# Reviewing side-chain swaps in a nanobody against a Prevotella toprim domain

The binder covers a largely hydrophobic helical face of a toprim domain-containing protein from Prevotella, with a strand and a second helix at its edges. Nothing here has been made or assayed, so every structure and every effect on binding is a prediction.

Target sequence, possibly one domain of the full protein: ITLIGRNSNVCHLYEGFMDFLSAVIFGIGRGENHIVLNSVANMQKVHHLLDGYAQVYCHLDNDEAGENACVELQKRYGDKVIDHSHLYTGYKDLNEYLMSHKTRK

Starting nanobody: QVQLVESGGGLVQAGGSLRLSCAASGSITDYKFRGWYRQAPGKERELVAAILKIGDFRYYADSVKGRFTISRDNAKNTVYLQMNSLKPEDTAVYYCAAVPEDSIDFYWGQGTQVTVSS

This is the structural model for those sequences.
């Protein structure tokens, strides 16, 4: 996992670096903390880190694995975990959304 | 607002080295992202290396880790891509890109050709 950000009690969670990069470019989570999993297998390493945040935003893939992972976090941590995948509805991930906008004139 | 000019491309034999430069013109010196993309014929443009303002974080694609190094010279408003141990599969047009701190728009250079012969 990769930990990036400032001393904030708000955290943004990403599956891959390209999604984190897209969030940075869009201004998502400016001034807040970011965690890049780099692999779904690293999810259990994040649990103890999430205890210290007041709010967690999930920016995981719009597929069964990403949706299930966010639901599992919500089961564990309740309302402090918010699924933000609606920001890129119709795209697999935040990076695909960014790339579609870069090809516009 | 921002113009990016790449230089340093060319033809090189496999195993060789090149250094690309990307100078940013204008008054803007604060960027949340400076990076290098490449696009080979028939392929999608891919991110090769980047420097993020947040955490002064450097990214490299797996295909170039250990061979490419991104760096910057703030006094010259320029970023560099040092490319070592070049392989034919590194052949592409290399584009620098920048996103100013207060923008969500990408600014692109015109591209510089890198050709690695076997």
């Amino acid at each position: 996992i990769t930990l990036i950000g400032r001393n904030s009690n708000v955290c943004h969670l990403y599956e891959g670096f390209m999604d984190f990069l897209s969030a940075v470019i869009f201004g998502i989570g400016r001034g807040e903390n970011h965690i890049v999993l780099n692999s779904v297998a690293n999810m259990q390493k994040v649990h103890h880190l999430l205890d210290g945040y007041a709010q967690v935003y999930c920016h995981l893939d719009n597929d069964e694995a990403g949706e299930n992972a966010c639901v599992e976090l919500q089961k564990r941590y309740g309302d402090k975990v918010i699924d933000h995948s609606h920001l890129y509805t119709g795209y697999k991930d935040l990076n695909e959304y960014l790339m579609s906008h870069k090809t516009r004139k | 607002q921002v113009q990016l000019v790449e230089s340093g491309g060319g033809l090189v034999q496999a195993g060789g080295s090149l250094r690309l430069s990307c100078a940013a013109s204008g008054s803007i010196t604060d960027y949340k992202f400076r990076g290098w993309y490449r696009q080979a014929p028939g392929k999608e443009r891919e991110l090769v290396a980047a420097i993020l303002k947040i955490g002064d974080f450097r990214y490299y694609a797996d295909s170039v880790k250990g061979r490419f190094t991104i760096s910057r010279d703030n006094a010259k408003n320029t970023v560099y891509l040092q490319m070592n141990s070049l392989k034919p599969e590194d052949t592409a047009v290399y584009y620098c890109a920048a996103v100013p701190e207060d923008s969500i728009d990408f600014y692109w250079g015109q591209g510089t050709q890198v050709t690695v012969s076997s």

Numbering is sequential along each chain rather than by an antibody scheme. The target's central helix presents Phe17, Met18, Phe20, Leu21, Val24, Ile25 and Phe26, followed by a loop carrying Arg30. The binder's CDR2 covers the first part of this helix and reaches target Ile4 on the strand. CDR1 sits over the middle, while CDR3 spans target Ile25 and the second helix, at Leu98 and Lys102.

Each step is built on, and compared with, the best design so far, called the parent sequence. Swaps always refer to the binder.

## Step 1: F33A, F57L and Y59V

Predicted binding is sharply reduced, and no reliable pose emerges. In the parent sequence, Phe33 in CDR1 rests on target Leu21, while Phe57 and Tyr59 in CDR2 share target Phe17. Replacing three rings with smaller groups probably leaves the helix poorly covered, though no single swap can be blamed.

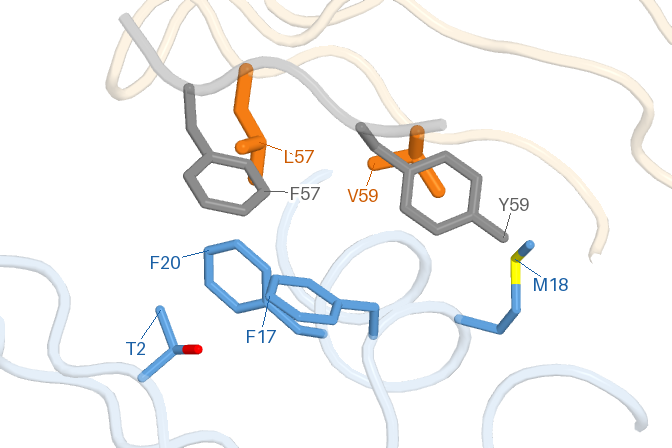
F57L and Y59V near target Thr2, Phe17, Met18 and Phe20, with old side chains gray, new ones orange and target residues blue. Only one of the repeated predictions is pictured each time, with dashes for its possible hydrogen bonds; only those that persist from model to model count as bonds in the text.

## Step 2: K32R and Y59F

Predicted binding is essentially unchanged, so the parent sequence stays. In CDR1, Lys32 hydrogen-bonds to the backbone of target Ile25; arginine also bonds to that of Val24, but lies near the like charge of target Arg30. Phe59 extends from target Phe17 to Met18 and Leu21. Lost packing elsewhere, including binder Phe33 against target Leu21, may offset these gains.

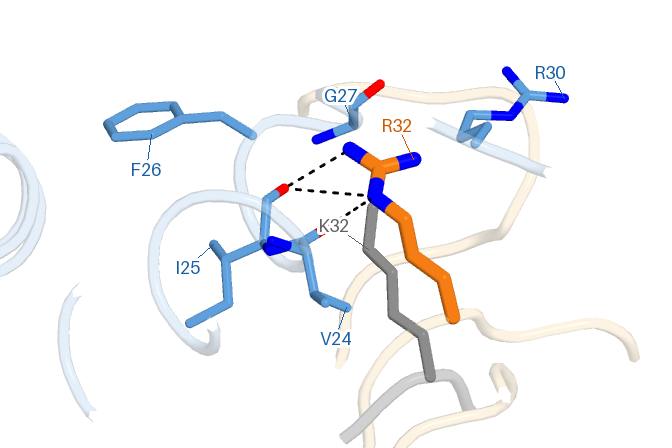
K32R beside target Val24, Ile25 and Arg30.

## Step 3: K32Y and V99F

This pair scores far below the parent sequence, without a dependable pose. Both original residues touch target Ile25, with Val99 reaching it from CDR3. Tyrosine may not reproduce lysine's backbone hydrogen bond, and two new rings could crowd the same spot.

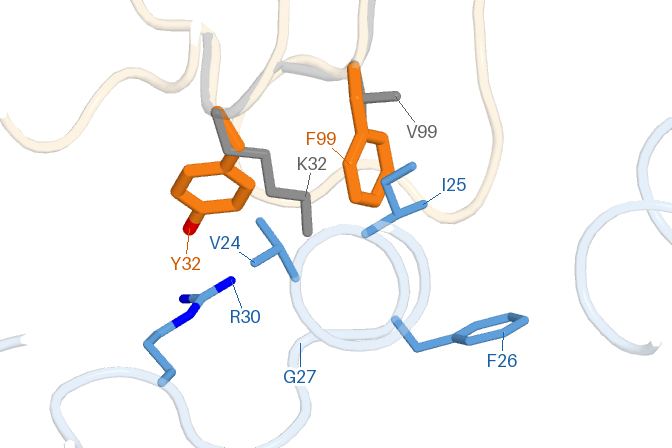
K32Y and V99F laid onto the earlier design's pose, near target Val24, Ile25 and Phe26.

## Step 4: D102Y

The predicted effect is neutral, and the swap is not kept. The binder's Asp102, in CDR3, only grazes target Arg30, whereas tyrosine lies against it and forms a hydrogen bond. Giving up a negative charge near arginine may cancel the benefit.

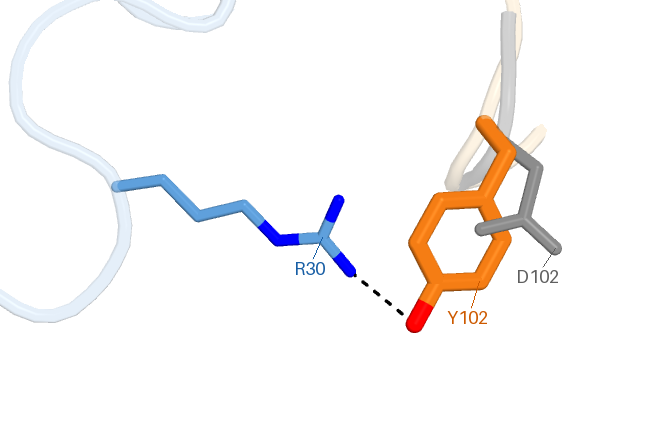
D102Y next to target Arg30.

## Step 5: I54H and F106T

The predicted effect is strongly negative, leaving the pose uncertain. Ile54 in CDR2 normally meets target Ile4, and Phe106 in CDR3 lies across target Ile25, Leu98 and Lys102. More polar replacements plausibly weaken hydrophobic packing at both edges of the site.

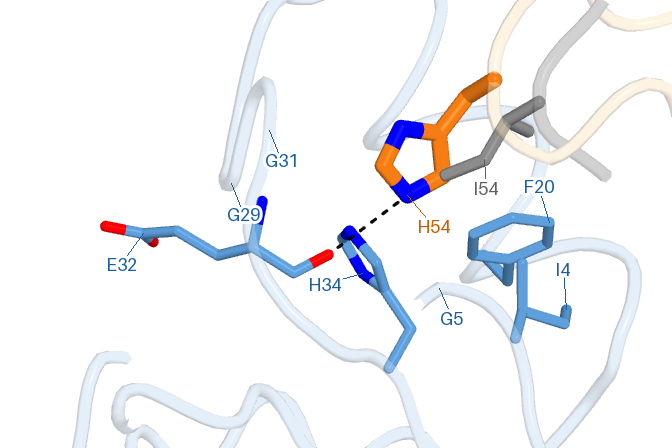
I54H near target Ile4, Gly5, Phe20 and His34.

## Step 6: Y59F, I104M and F106M

The variant scores level with the parent sequence and is set aside. Phe59 keeps target Phe17, and Met104 in CDR3 keeps target Phe26. Met106 holds target Ile25 but loses Leu98 and Lys102, while binder Asp102 gains a salt bridge to target Arg30. Staying hydrophobic seems to preserve enough of the interface.

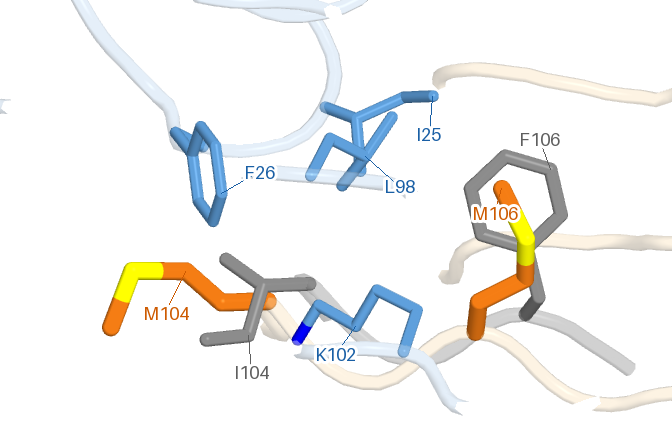
F106M and I104M beside target Ile25, Phe26, Leu98 and Lys102.

## Step 7: K32P and Y59L

Predicted binding is greatly reduced, with no trustworthy placement on the target. Proline cannot donate the hydrogen bond that Lys32 gives the backbone of target Ile25, and it constrains CDR1. Leucine removes a ring from target Phe17. Either change could be responsible.

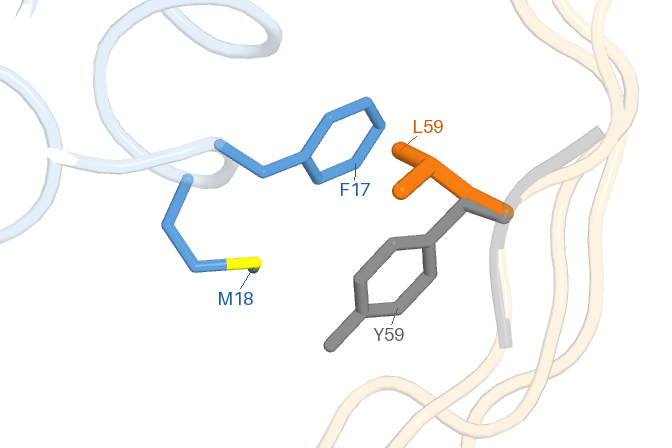
Y59L laid onto the earlier design's pose, near target Phe17 and Met18.

## Step 8: K32R, L52A and Y59F

Predicted binding is improved, and this design becomes the parent sequence. Arg32 again bonds to the backbone of target Val24 and Ile25, and Phe59 covers target Phe17, Met18 and Leu21. In CDR2, Leu52 lay on target Phe17 and Phe20; alanine touches Val24 instead. Binder Phe57 now reaches target Phe20 and Leu21, and binder Asp102 pairs with target Arg30, although Ile104 leaves target Phe26.

Only L52A separates this design from step 2, so it makes the difference in this background. The smaller side chain probably lets the neighboring ring settle onto the helix.

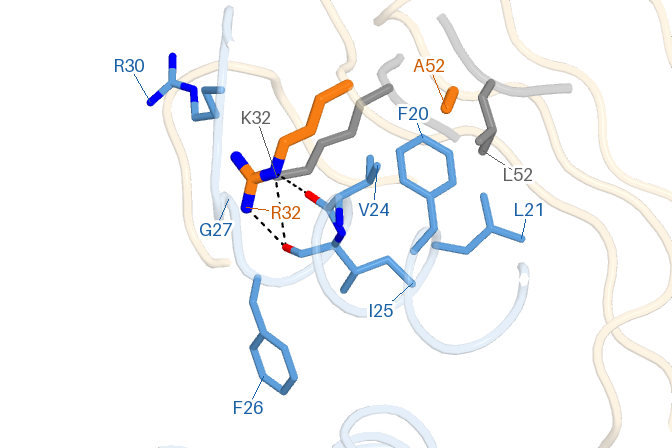
K32R and L52A near target Phe20, Leu21, Val24, Ile25 and Arg30.

## Step 9: V99L

This single swap scores far below the parent sequence and yields no reliable pose. Val99 sits against target Ile25. Leucine is also hydrophobic, so its greater length or different branching is the likely problem, consistent with the phenylalanine result in step 3.

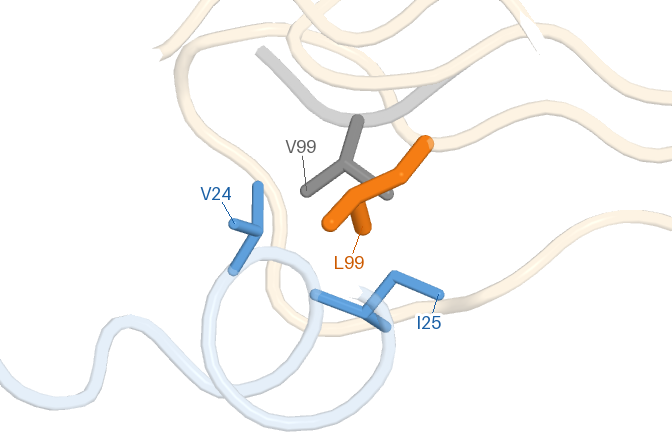
V99L beside target Val24 and Ile25.

## Step 10: E101L

The predicted effect is large and negative. Glu101 in CDR3 engages target Arg30 through a salt bridge and a backbone hydrogen bond. Leucine still touches the arginine but makes neither, suggesting that nonpolar contact is a poor substitute here.

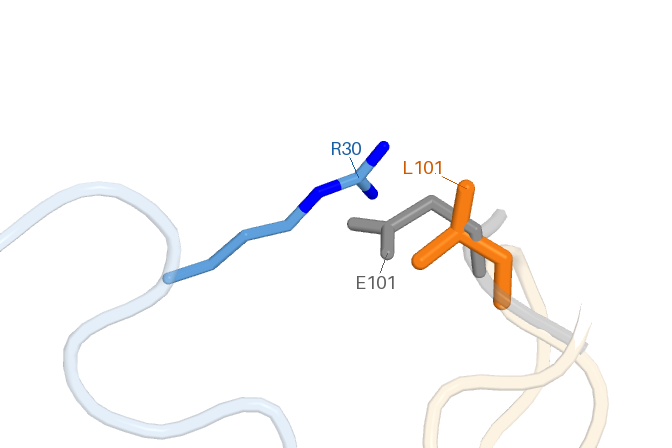
E101L next to target Arg30.

## Step 11: F59Q

Predicted binding is heavily reduced, and the pose becomes unreliable. Phe59 covers target Phe17, Met18 and Leu21, a greasy patch ill suited to a flexible polar amide. Together with the valine and leucine variants, this suggests a preference for an aromatic ring.

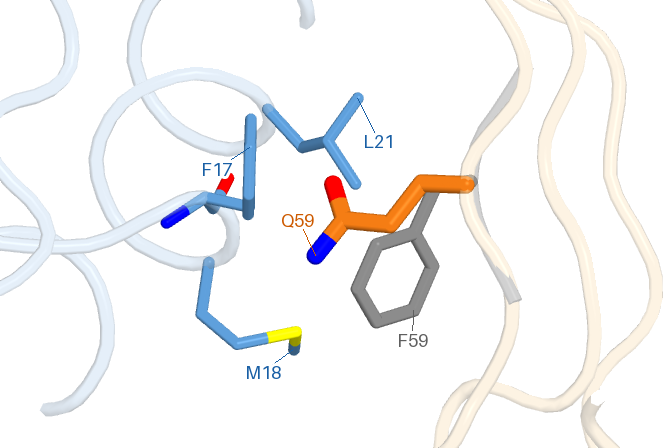
F59Q laid onto the earlier design's pose, near target Phe17, Met18 and Leu21.

## Step 12: R32K, A52L and D102G

The design scores below the parent sequence, and its pose shifts. Lys32 keeps the backbone bond to target Ile25 but loses the one to Val24. Leu52 returns to target Phe17 and Phe20, while Ile54 loses target Gly5 and Phe20. Glycine removes the salt bridge from binder Asp102 to target Arg30. These costs cannot be separated.

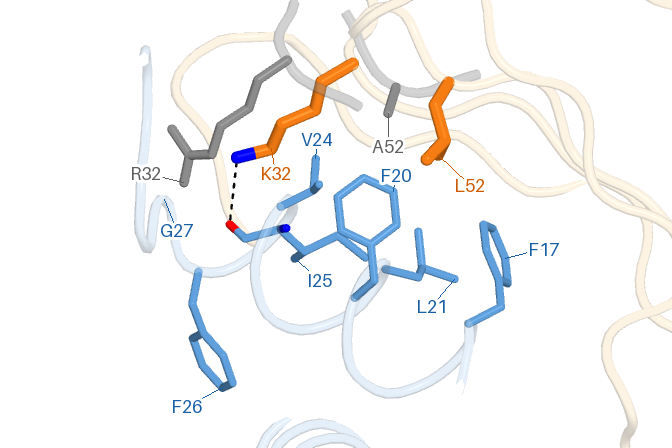
R32K and A52L near target Phe17, Phe20, Val24 and Ile25.

## Step 13: I54F and G55T

The predicted effect is strongly negative. Ile54 fits against target Ile4, Gly5 and Phe20, but in the shifted pose phenylalanine meets target Arg30 instead. Gly55 in CDR2 brushes target Ile4, whereas threonine finds no lasting partner. Binder Arg32 also loses its hold on target Val24 and Gly27.

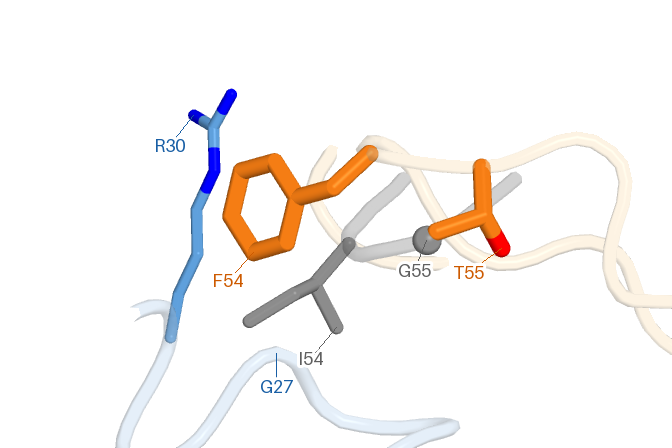
I54F and G55T near target Gly27 and Arg30, with the old binder laid onto the new pose.

## Step 14: I54F

Predicted binding is again sharply reduced, this time without a dependable pose. The phenylalanine therefore needs no help from G55T to disrupt the model. The space by target Ile4, Gly5 and Phe20 seems to suit a branched aliphatic group better than a ring, which also fits histidine in step 5.

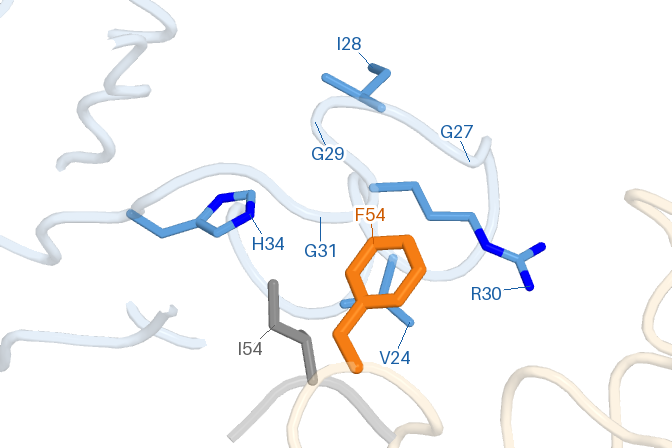
I54F near target Val24, Gly27, Arg30 and His34.

## Step 15: R32D, P100G and E101D

This combination scores far below the parent sequence, and its placement is uncertain. Aspartate cannot replace Arg32 as a donor to the backbone of target Val24 and Ile25. Asp101 retains its charge but has less reach toward target Arg30. Pro100 has no consistent target contact, though glycine could loosen CDR3.

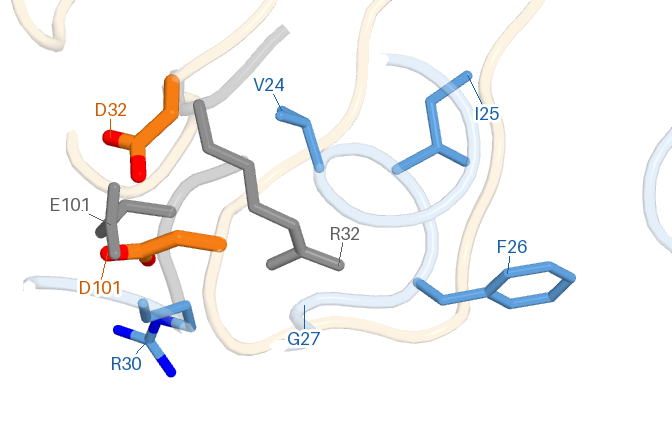
R32D and E101D laid onto the earlier design's pose, near target Val24, Ile25 and Arg30.

## Step 16: R32S, E101G and I104T

Predicted binding is greatly reduced, and no convincing pose remains. Serine is probably too short for Arg32's bonds to the target backbone, and glycine cannot form a salt bridge to target Arg30. Ile104 only skims target Lys102. Step 10 makes the lost glutamate a plausible contributor.

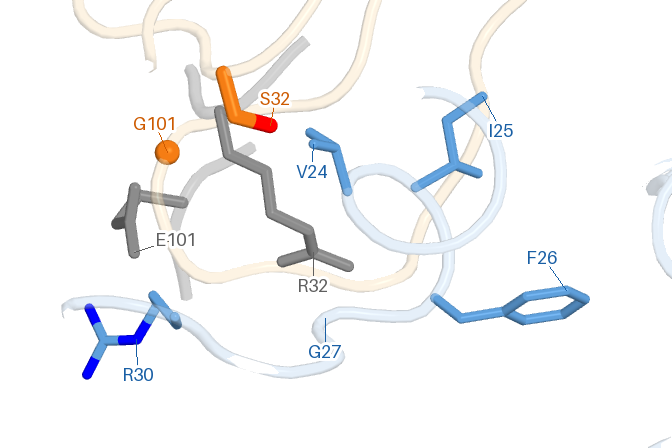
R32S and E101G near target Val24, Ile25 and Arg30.

## Step 17: F106W

The predicted effect is positive, and the swap joins the parent sequence. Phe106 touches target Ile25 and Lys102 at this stage; tryptophan keeps both and adds Leu98 and Thr103. Its broader ring appears to bridge the two helices more fully.

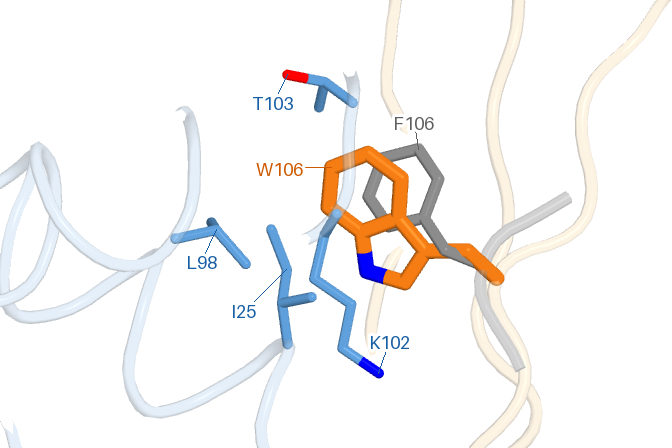
F106W among target Ile25, Leu98, Lys102 and Thr103.

## Step 18: F33H and G55P

Predicted binding is severely reduced, leaving no reliable pose. Histidine puts a polar ring where Phe33 rests on target Ile25, and proline restricts the CDR2 backbone near target Ile4. Which matters more is unresolved.

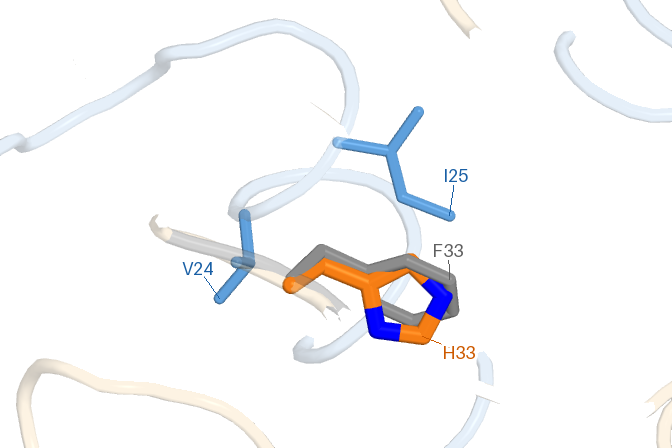
F33H laid onto the earlier design's pose, near target Val24 and Ile25.

## Step 19: G55D and I104D

The pair scores above the parent sequence and is kept. Where glycine scarcely reached target Ile4, Asp55 lies against it, hydrogen-bonds to the backbone of target Gly5 and forms a salt bridge with target Arg6. Position 104 goes from glancing contact with target Lys102 to a backbone hydrogen bond. Both acids suit these basic edges, but neither is tried alone.

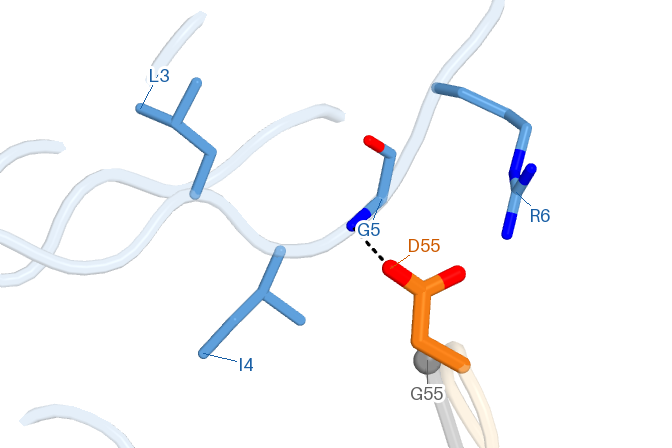
G55D beside target Leu3, Ile4, Gly5 and Arg6.

## The resulting design

The best design overall carries K32R, L52A, G55D, Y59F, I104D and F106W. Its predicted binding is greatly improved over the start, and its interface is modelled with confidence.

Final nanobody: QVQLVESGGGLVQAGGSLRLSCAASGSITDYRFRGWYRQAPGKERELVAAIAKIDDFRFYADSVKGRFTISRDNAKNTVYLQMNSLKPEDTAVYYCAAVPEDSDDWYWGQGTQVTVSS

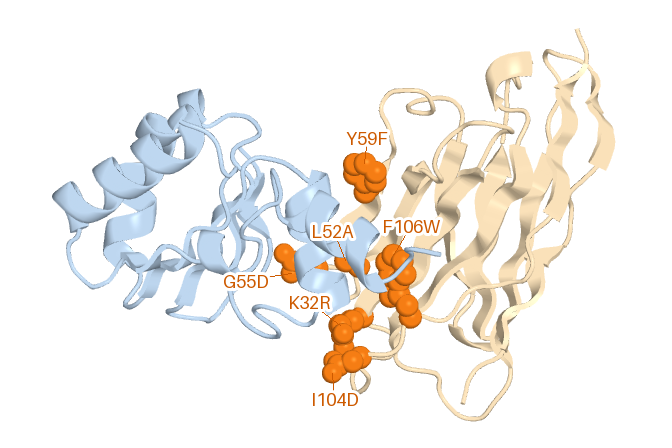
The whole final complex, with the target pale blue, the binder pale orange and side chains that differ from the start as orange spheres.

## What this target wants from a binder

The predictions favor aromatic cover for the central helix: binder Phe57 and Phe59 over target Phe17 and Leu21, and binder Phe33 over target Leu21 and Ile25. A small residue at binder position 52 appears to make room for this packing, while tryptophan at 106 links target Ile25 to Leu98 and Lys102. Binder Ile54 and Val99 are best left at their present size and shape.

Around that core, the models favor a long hydrogen-bond donor at binder position 32, with arginine reaching the backbone of target Val24 and Ile25. They also favor acids at the basic rim: binder Glu101 for target Arg30 and, as a pair, Asp55 and Asp104 near target Arg6 and Lys102.

The clearest predicted liabilities in the binder are a ring at 54, a larger side chain at 99, a polar replacement for the ring at 59 and loss of the acid at 101. Stripping the other rings from the helix or shortening residue 32 also looks unfavorable, though that evidence comes only from combined swaps.